The starting design is a helical minibinder of 65 residues, which lays its first helix and part of its third against a phosphate ABC transporter substrate-binding protein from Gammaproteobacteria. Every structure here is computed, and every effect on binding is estimated from those models rather than measured.

Target: MTKWLFIIALLTTSASASLVSASSSSPIVIVVGQDNPTPELSRMQVIDMYMGKYVAFPNGEIAIPIDINDDSLLRSDFYQALVGMSLARVNSYWSRIKFTGRAKPPIEKSNEQAIIDYIANTPNAIGYIRKENLTNNLKVIYQFNE

Starting design: MLTNEELDEKVFLAFIRMMAGDSEEELLALFKEYSGDEEIRRYGEEVFYQFDPELFDEFMRRLNQ

Structure prediction before any mutation:
């Protein structure tokens, strides 16, 4: 039963290289406008919103999930932390899902400041930003562990 | 014994990886790790079928192989 543990230990050494990318950036936080009553969410609730399963806050209000344009490290880091997927794989997911008509991808904004501005002016918007860019008009409802 | 909520989470995470193009072998291993075969099959009929019946049928065919 333990004979394959030596191979797993060798593979876990290789997997240690994947941890390097997670430790070098400011933590990512999930934010809403300060007046949004939503409490802290679980990671699975954030996954449900961003991957199209249940796009609503716990109180039933329709959520507007915001994505950043795909030329940023922030987007790559976010999806790696959220679902363990590269952007290419996230794009493949949506390529299949959106043509079914059953779910729509998050609305894209051009940069982090555009996300902050949109959330400040849109009551049901939810987005992700680097914690270092947090402003007083935003409320954190999830932080990835780090 | 898994709750319905726990099964729903595992099925949706597996669905995400299937739609993202994970290999059949990786997806089957993940599913077997998280849930029993009968519970996966029952829950999969409700969750996956709502998204795409053709992909659901293909997923269940691969899971039963």
């Amino acid at each position: 039963m333990t004979k394959w543990l030596f191979i797993i230990a060798l593979l876990t050494t290789s997997a240690s290289a994947s941890l390097v990318s997670a430790s070098s950036s400011s933590p990512i936080v999930i934010v809403v406008g300060q007046d949004n009553p939503t409490p802290e969410l679980s990671r699975m609730q954030v996954i449900d919103m961003y991957m199209g399963k249940y796009v609503a806050f716990p109180n039933g209000e329709i959520a507007i999930p915001i994505d950043i344009n795909d030329d940023s490290l922030l987007r790559s880091d976010f999806y790696q932390a959220l679902v363990g997927m590269s952007l290419a794989r996230v794009n493949s997911y949506w390529s299949r899902i959106k043509f079914t008509g059953r779910a729509k991808p998050p609305i894209e904004k051009s940069n982090e400041q555009a996300i902050i501005d949109y959330i400040a002016n849109t009551p049901n918007a939810i987005g992700y930003i680097r914690k270092e860019n947090l402003t007083n008009n935003l409320k954190v409802i999830y932080q990835f562990n780090e | 014994m898994l709750t319905n909520e726990e099964l729903d989470e595992k099925v949706f995470l597996a669905f995400i990886r299937m739609m993202a193009g994970d290999s059949e072998e990786e997806l089957l291993a993940l599913f077997k790790e998280y849930s029993g075969d009968e519970e996966i099959r029952r829950y999969g009929e409700e969750v996956f079928y709502q998204f795409d019946p053709e992909l659901f049928d293909e997923f269940m065919r691969r899971l039963n192989q």

Along the binder's first helix, Phe12, Ile16, Met19 and Ala20 cover a largely hydrophobic stretch of the target that includes Met44, Ile47, Met51, Met85, Tyr93 and Ile97. Binder Phe51 reaches target Ile97 from the third helix. The target's Lys53, Arg89, Arg96 and Arg102 border this surface with positive charge, and Lys53 forms a salt bridge with binder Asp8. We take this as the working design, compare each variant with it, and replace it whenever one ranks higher.

What happens with Y49K, which exchanges a tyrosine on the third helix for lysine?

Prediction: The design ranks higher. Tyr49 has no steady partner, whereas Lys49 makes a backbone hydrogen bond to target Arg102. The binder also shifts, so that its Gln50 bonds to the backbone of target Lys53 and its Phe51 rests against target Gly52 and Lys53. The gain may owe more to this new seating than to the lysine's charge. Y49K is carried forward.

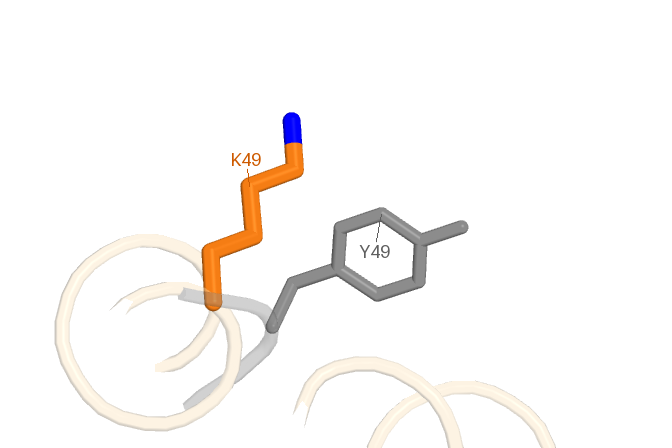
Y49K, with the old side chain gray and the new one orange; target residues, blue in close-ups, are too distant to appear here. These views use one predicted model apiece and draw its polar contacts as dashes; the text follows the consensus of the predictions, so the two can differ.

How does L55F fare, placing an aromatic ring on the fourth helix?

Prediction: The rank is about the same. Neither leucine nor phenylalanine keeps contact with the target. Binder Glu5 and Asp8 come to touch target Met44, while binder Met18 loses a backbone hydrogen bond to target Arg96, with little net effect. Leu55 stays.

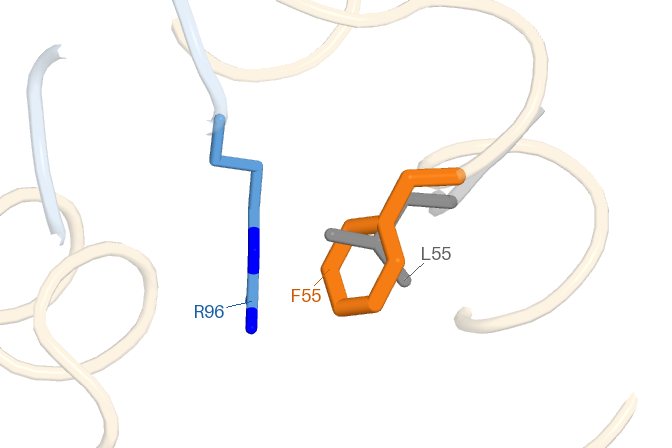
L55F, shown with target Arg96.

What does M19L do, trading one hydrophobic side chain for another on the first helix?

Prediction: It ranks far lower and is set aside. Met19 lies against target Tyr93 and Ile97, but with leucine the binder cannot be placed reliably. Methionine is slender and flexible, so it probably fits where a shorter, branched side chain cannot.

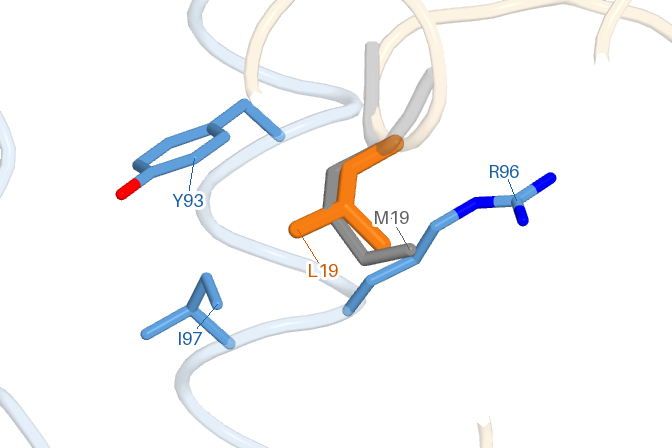
M19L beside target Tyr93, Arg96 and Ile97.

Suppose we make F51R, putting a positive charge in place of a ring on the third helix. What follows?

Prediction: This design ranks lower. Phe51 touches target Gly52, Lys53, Ile97 and Ala103 and makes a backbone hydrogen bond to Thr100. Arginine keeps only Lys53, whose like charge probably repels it. The binder shifts, bringing its Lys10 against target Trp4 but losing its Asp22 salt bridge to target Arg89 and its Gln50 bond to the target's Lys53 backbone. We keep Phe51.

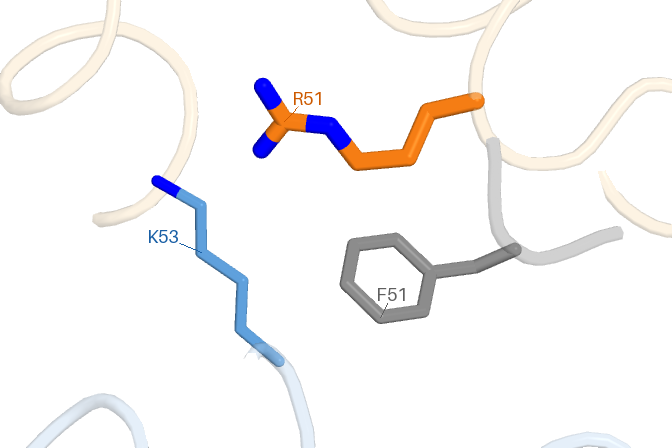
F51R near target Lys53, with the old binder laid onto the new pose.

What about A20N, which gives a first-helix alanine an amide side chain?

Prediction: The variant ranks far lower, so Ala20 remains. Alanine nestles against target Met85 and Arg89, and asparagine leaves the model without a dependable binding arrangement. A likely reason is that this spot has room for a methyl group but little for a larger, polar one.

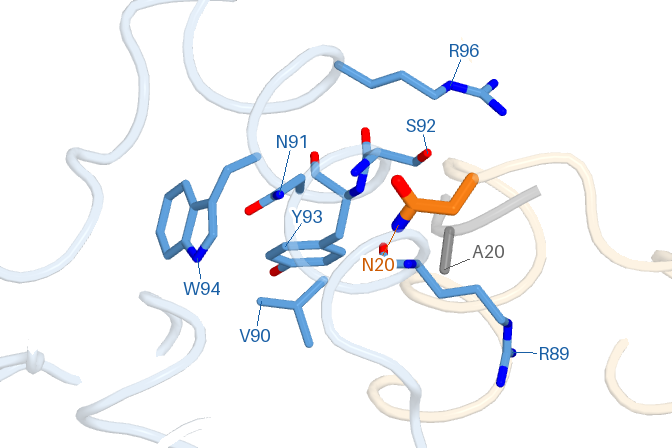
A20N laid onto the earlier design's pose, with target residues including Arg89, Ser92, Tyr93 and Arg96.

Where does L55H land, with histidine on the fourth helix?

Prediction: It ranks far higher. Like leucine, histidine makes no steady target contact, but the pose changes. Binder Leu13 now meets target Val83, and binder Val47 meets target Lys53. Meanwhile binder Phe15 leaves target Ile97, and binder Phe51 leaves target Thr100 and Ala103. The benefit appears indirect, and the contacts do not explain why histidine brings it when phenylalanine does not. The working design becomes Y49K+L55H.

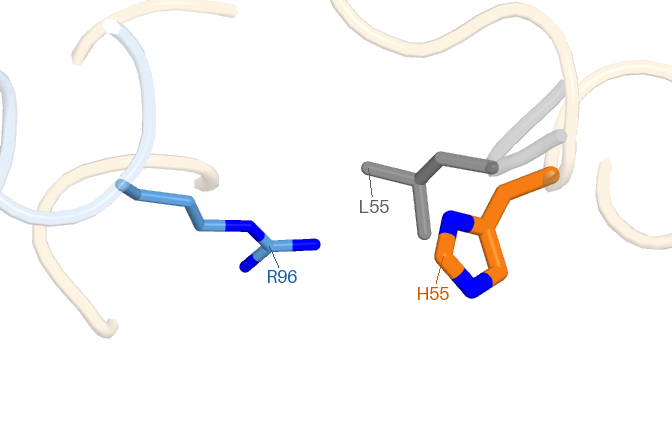
L55H, shown with target Arg96.

How does the first helix respond to E9Y, a change from acid to aromatic?

Prediction: The design ranks lower. Glu9 forms a salt bridge with target Arg43 and lies along Met44 and Ile47, while tyrosine retains only Met44. Glutamate seems to do two jobs, pairing through its charged tip and packing through its carbon stem. Glu9 is kept.

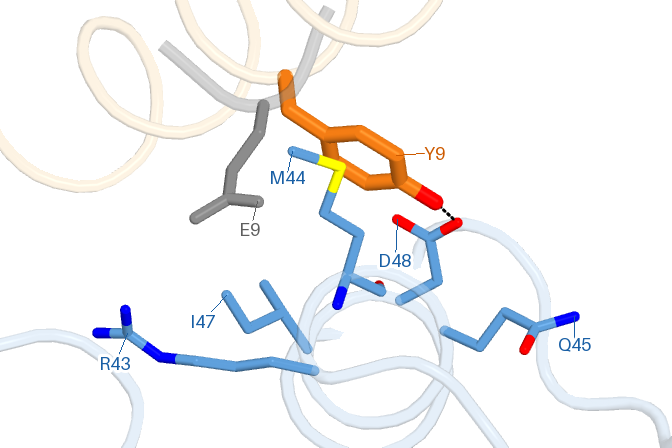
E9Y among target residues including Arg43, Met44 and Ile47.

What would you expect from F51L, which is still hydrophobic but has no ring?

Prediction: Leucine ranks lower and is not adopted. It gives up the ring's contacts with target Gly52, Lys53 and Ile97 for a backbone hydrogen bond to Thr100. Binder Phe15 regains target Ile97, but binder Leu13 loses target Val83, and binder Gln50 loosens its hold on the target's Gly52–Lys53 loop. Leucine may be too small to reach both that loop and Ile97.

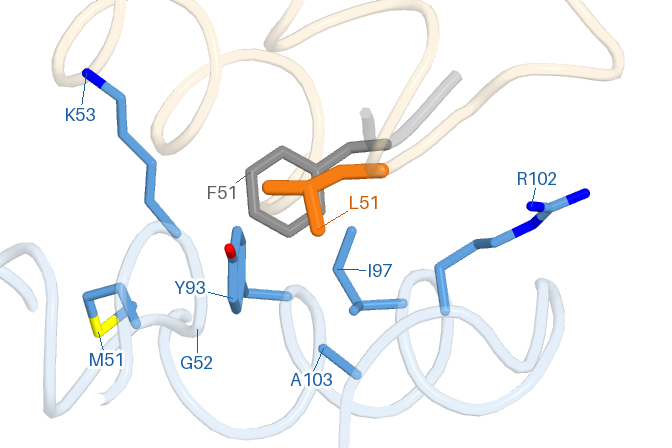
F51L with nearby target residues, including Gly52, Lys53 and Ile97.

What comes of D22R, a charge reversal in the loop after the first helix?

Prediction: It ranks far lower. Asp22 pairs with target Arg89, and with arginine in its place no convincing pose emerges. Presumably an attraction has become a repulsion. The working design retains Asp22.

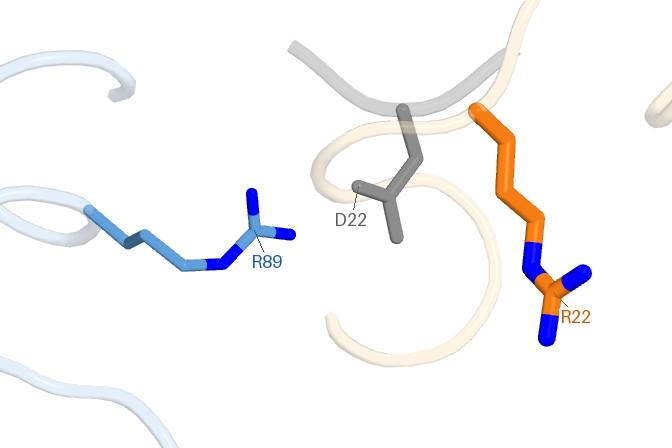
D22R laid onto the earlier design's pose, near target Arg89.

And F51I, whose side chain branches right beside the third helix's backbone?

Prediction: This one ranks far lower, and Phe51 stays. Isoleucine holds target Ile97 but misses Gly52 and Lys53. Binder Gln50 loses its hydrogen bonds to that loop's backbone and binder Val47 parts from target Lys53, although binder Phe15 recovers target Ile97. The flat ring probably helps seat its neighbours against the loop as well.

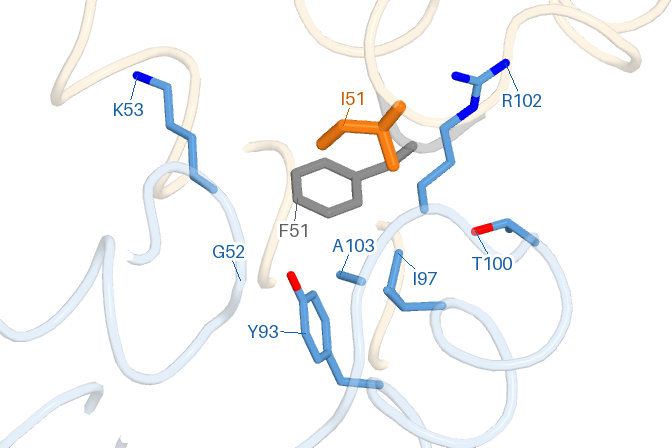
F51I with target residues including Gly52, Lys53, Ile97 and Thr100.

What is the effect of D8K, turning a negative charge positive on the first helix?

Prediction: The design ranks higher. Asp8 touches target Met44 and forms a salt bridge with Lys53, whereas Lys8 only grazes Met44. Binder Tyr43 now settles against target Lys53, and binder Gln50 loses its bond to the target's Gly52 backbone. Perhaps releasing Lys53 lets it lie against the third helix, and an exposed salt bridge can be worth little in water. The working design is now Y49K+L55H+D8K.

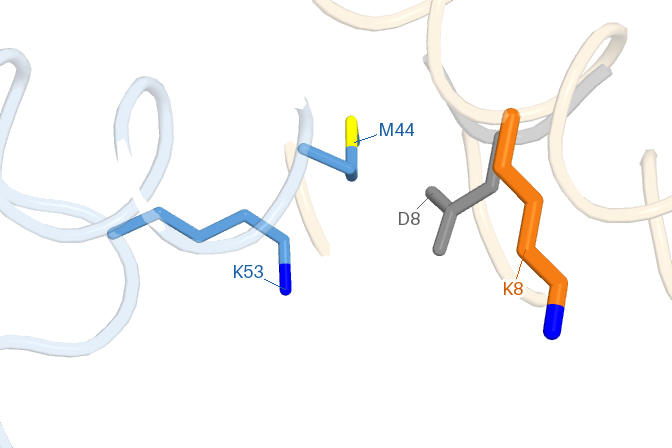
D8K beside target Met44 and Lys53.

How does N4R compare, adding a positive charge near the beginning of that helix?

Prediction: The rank is essentially unchanged. Neither asparagine nor arginine steadily engages the target, so the charge apparently has nothing to act on. Asn4 stays.

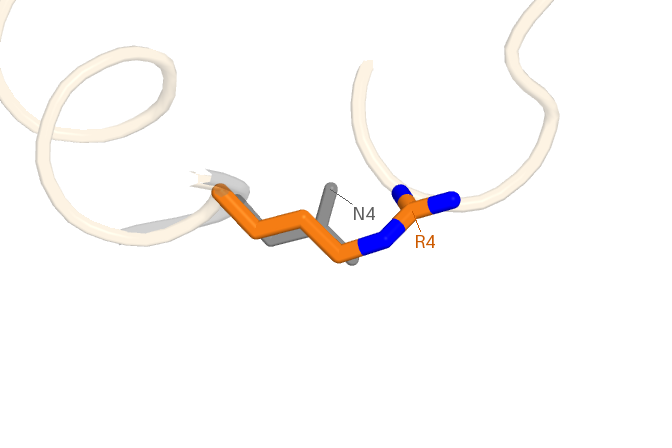
N4R, with no target residue near enough to draw.

What if E54K reverses a charge on the fourth helix?

Prediction: It ranks about level with the working design and is not carried forward. Glu54 forms a salt bridge with target Arg102, while lysine finds no lasting partner. That bridge seems to contribute little, a reminder that seeing an ion pair does not tell us its worth.

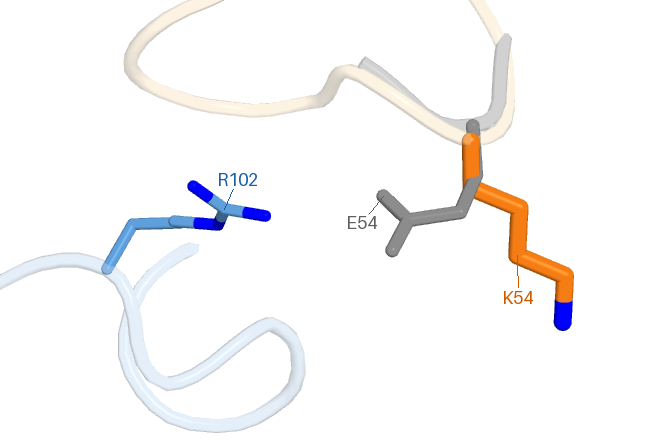
E54K, shown with target Arg102.

How does I16W do, with a larger hydrophobic side chain on the first helix?

Prediction: Tryptophan ranks far lower and is dropped. Ile16 sits among target Met51, Met85 and Tyr93, and the variant has no trustworthy placement. The double ring is probably too bulky for that space.

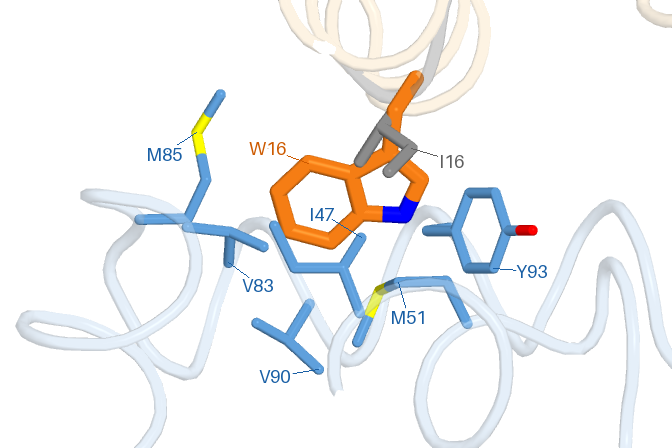
I16W amid target residues including Met51, Met85 and Tyr93.

What follows from F51Y, which adds a hydroxyl to the ring?

Prediction: The design ranks lower. Tyrosine still lies against target Lys53 and Ile97, and it hydrogen-bonds to the backbone of target Met51, Gly52 and Lys53, but phenylalanine's packing against Gly52 is gone. The new bonds may not repay the cost of taking the hydroxyl out of water and fitting it in. Phe51 remains.

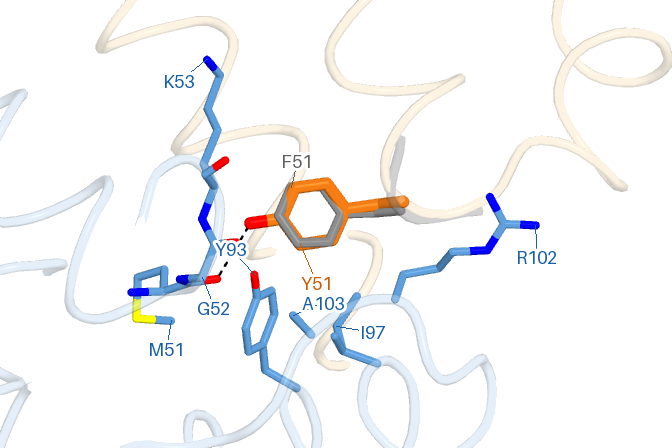
F51Y with target residues including Met51, Gly52, Lys53 and Ile97.

Where would you place I16L, which keeps the size of this first-helix side chain but moves its branch?

Prediction: It ranks about the same. Leucine preserves the contacts with target Met51 and Tyr93 and exchanges Met85 for Val83, apparently an even trade. We keep Ile16.

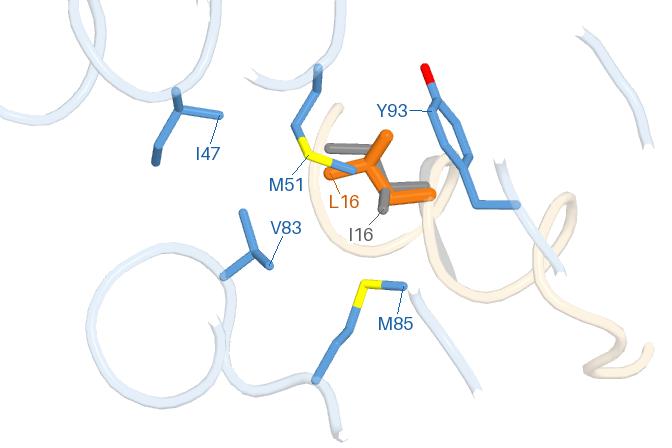
I16L among target Ile47, Met51, Val83, Met85 and Tyr93.

And I16V, which shortens it by one carbon?

Prediction: The rank hardly moves, and Ile16 stays. Valine loses target Met51 but still reaches Met85 and Tyr93. This pocket seems to tolerate modest differences among aliphatic side chains.

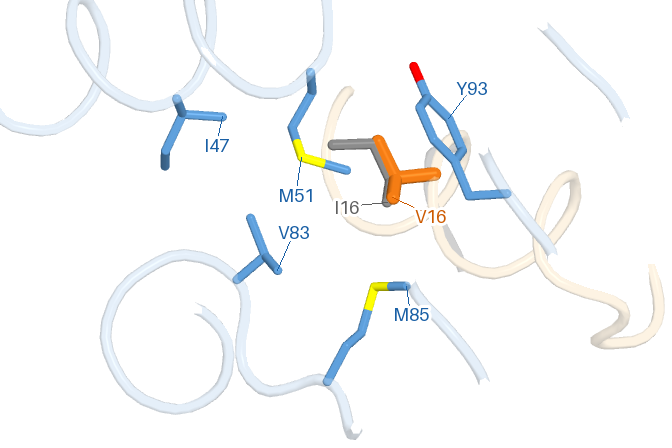
I16V with target Ile47, Met51, Val83, Met85 and Tyr93.

What does R17K bring, swapping one positive side chain for another on the first helix?

Prediction: The two designs rank about equally. Arg17 only brushes target Arg89, and Lys17 makes a backbone hydrogen bond to it, which evidently adds little. Arg17 is retained.

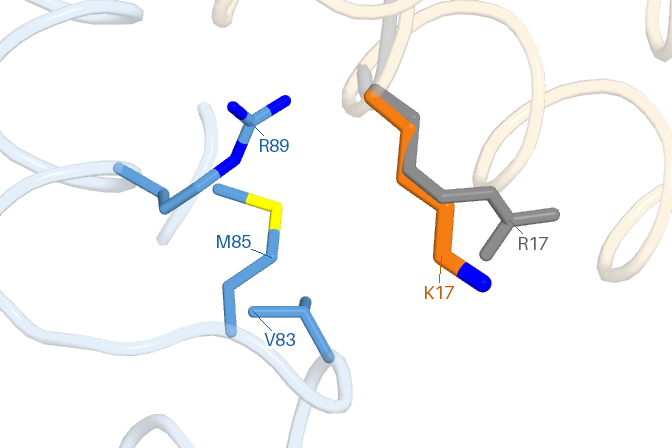
R17K near target Val83, Met85 and Arg89.

The best design overall is Y49K+L55H+D8K, which ranks far higher than the start and has a confidently predicted interface.

Final design: MLTNEELKEKVFLAFIRMMAGDSEEELLALFKEYSGDEEIRRYGEEVFKQFDPEHFDEFMRRLNQ

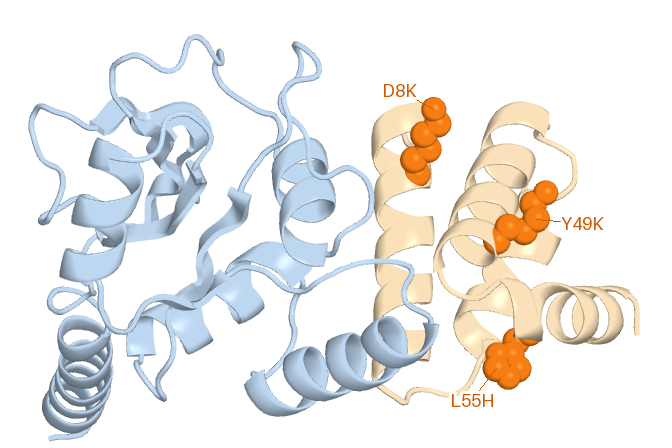
The whole final complex, with the target pale blue, the binder pale orange and the side chains changed by Y49K+L55H+D8K as orange spheres.

So what does this target want from a binder? The predictions favor a closely fitted hydrophobic face on the first helix. Binder Phe12 covers target Met44, Ile47 and Met51, and binder Leu13 meets target Val83, though neither is varied here. Binder position 16 suits isoleucine, leucine or valine, position 19 favors flexible methionine against target Tyr93 and Ile97, and position 20 favors small alanine. On the third helix, Phe51 outranks every replacement tried, linking the target's Gly52–Lys53 loop with its Ile97, while binder Tyr43, Val47 and Gln50 gather around target Lys53.

Around this core, the models favor acids at binder positions 9 and 22, facing target Arg43 and Arg89, while the acid at 54 appears dispensable. They also favor binder Lys8, Lys49 and His55, probably for their influence on how other residues meet the target. The changes to avoid, by these predictions, are great bulk at 16, leucine's branching at 19, a larger polar group at 20, tyrosine at 9, a positive charge at 22, and an aliphatic, charged or hydroxyl-bearing substitute for the plain ring at 51.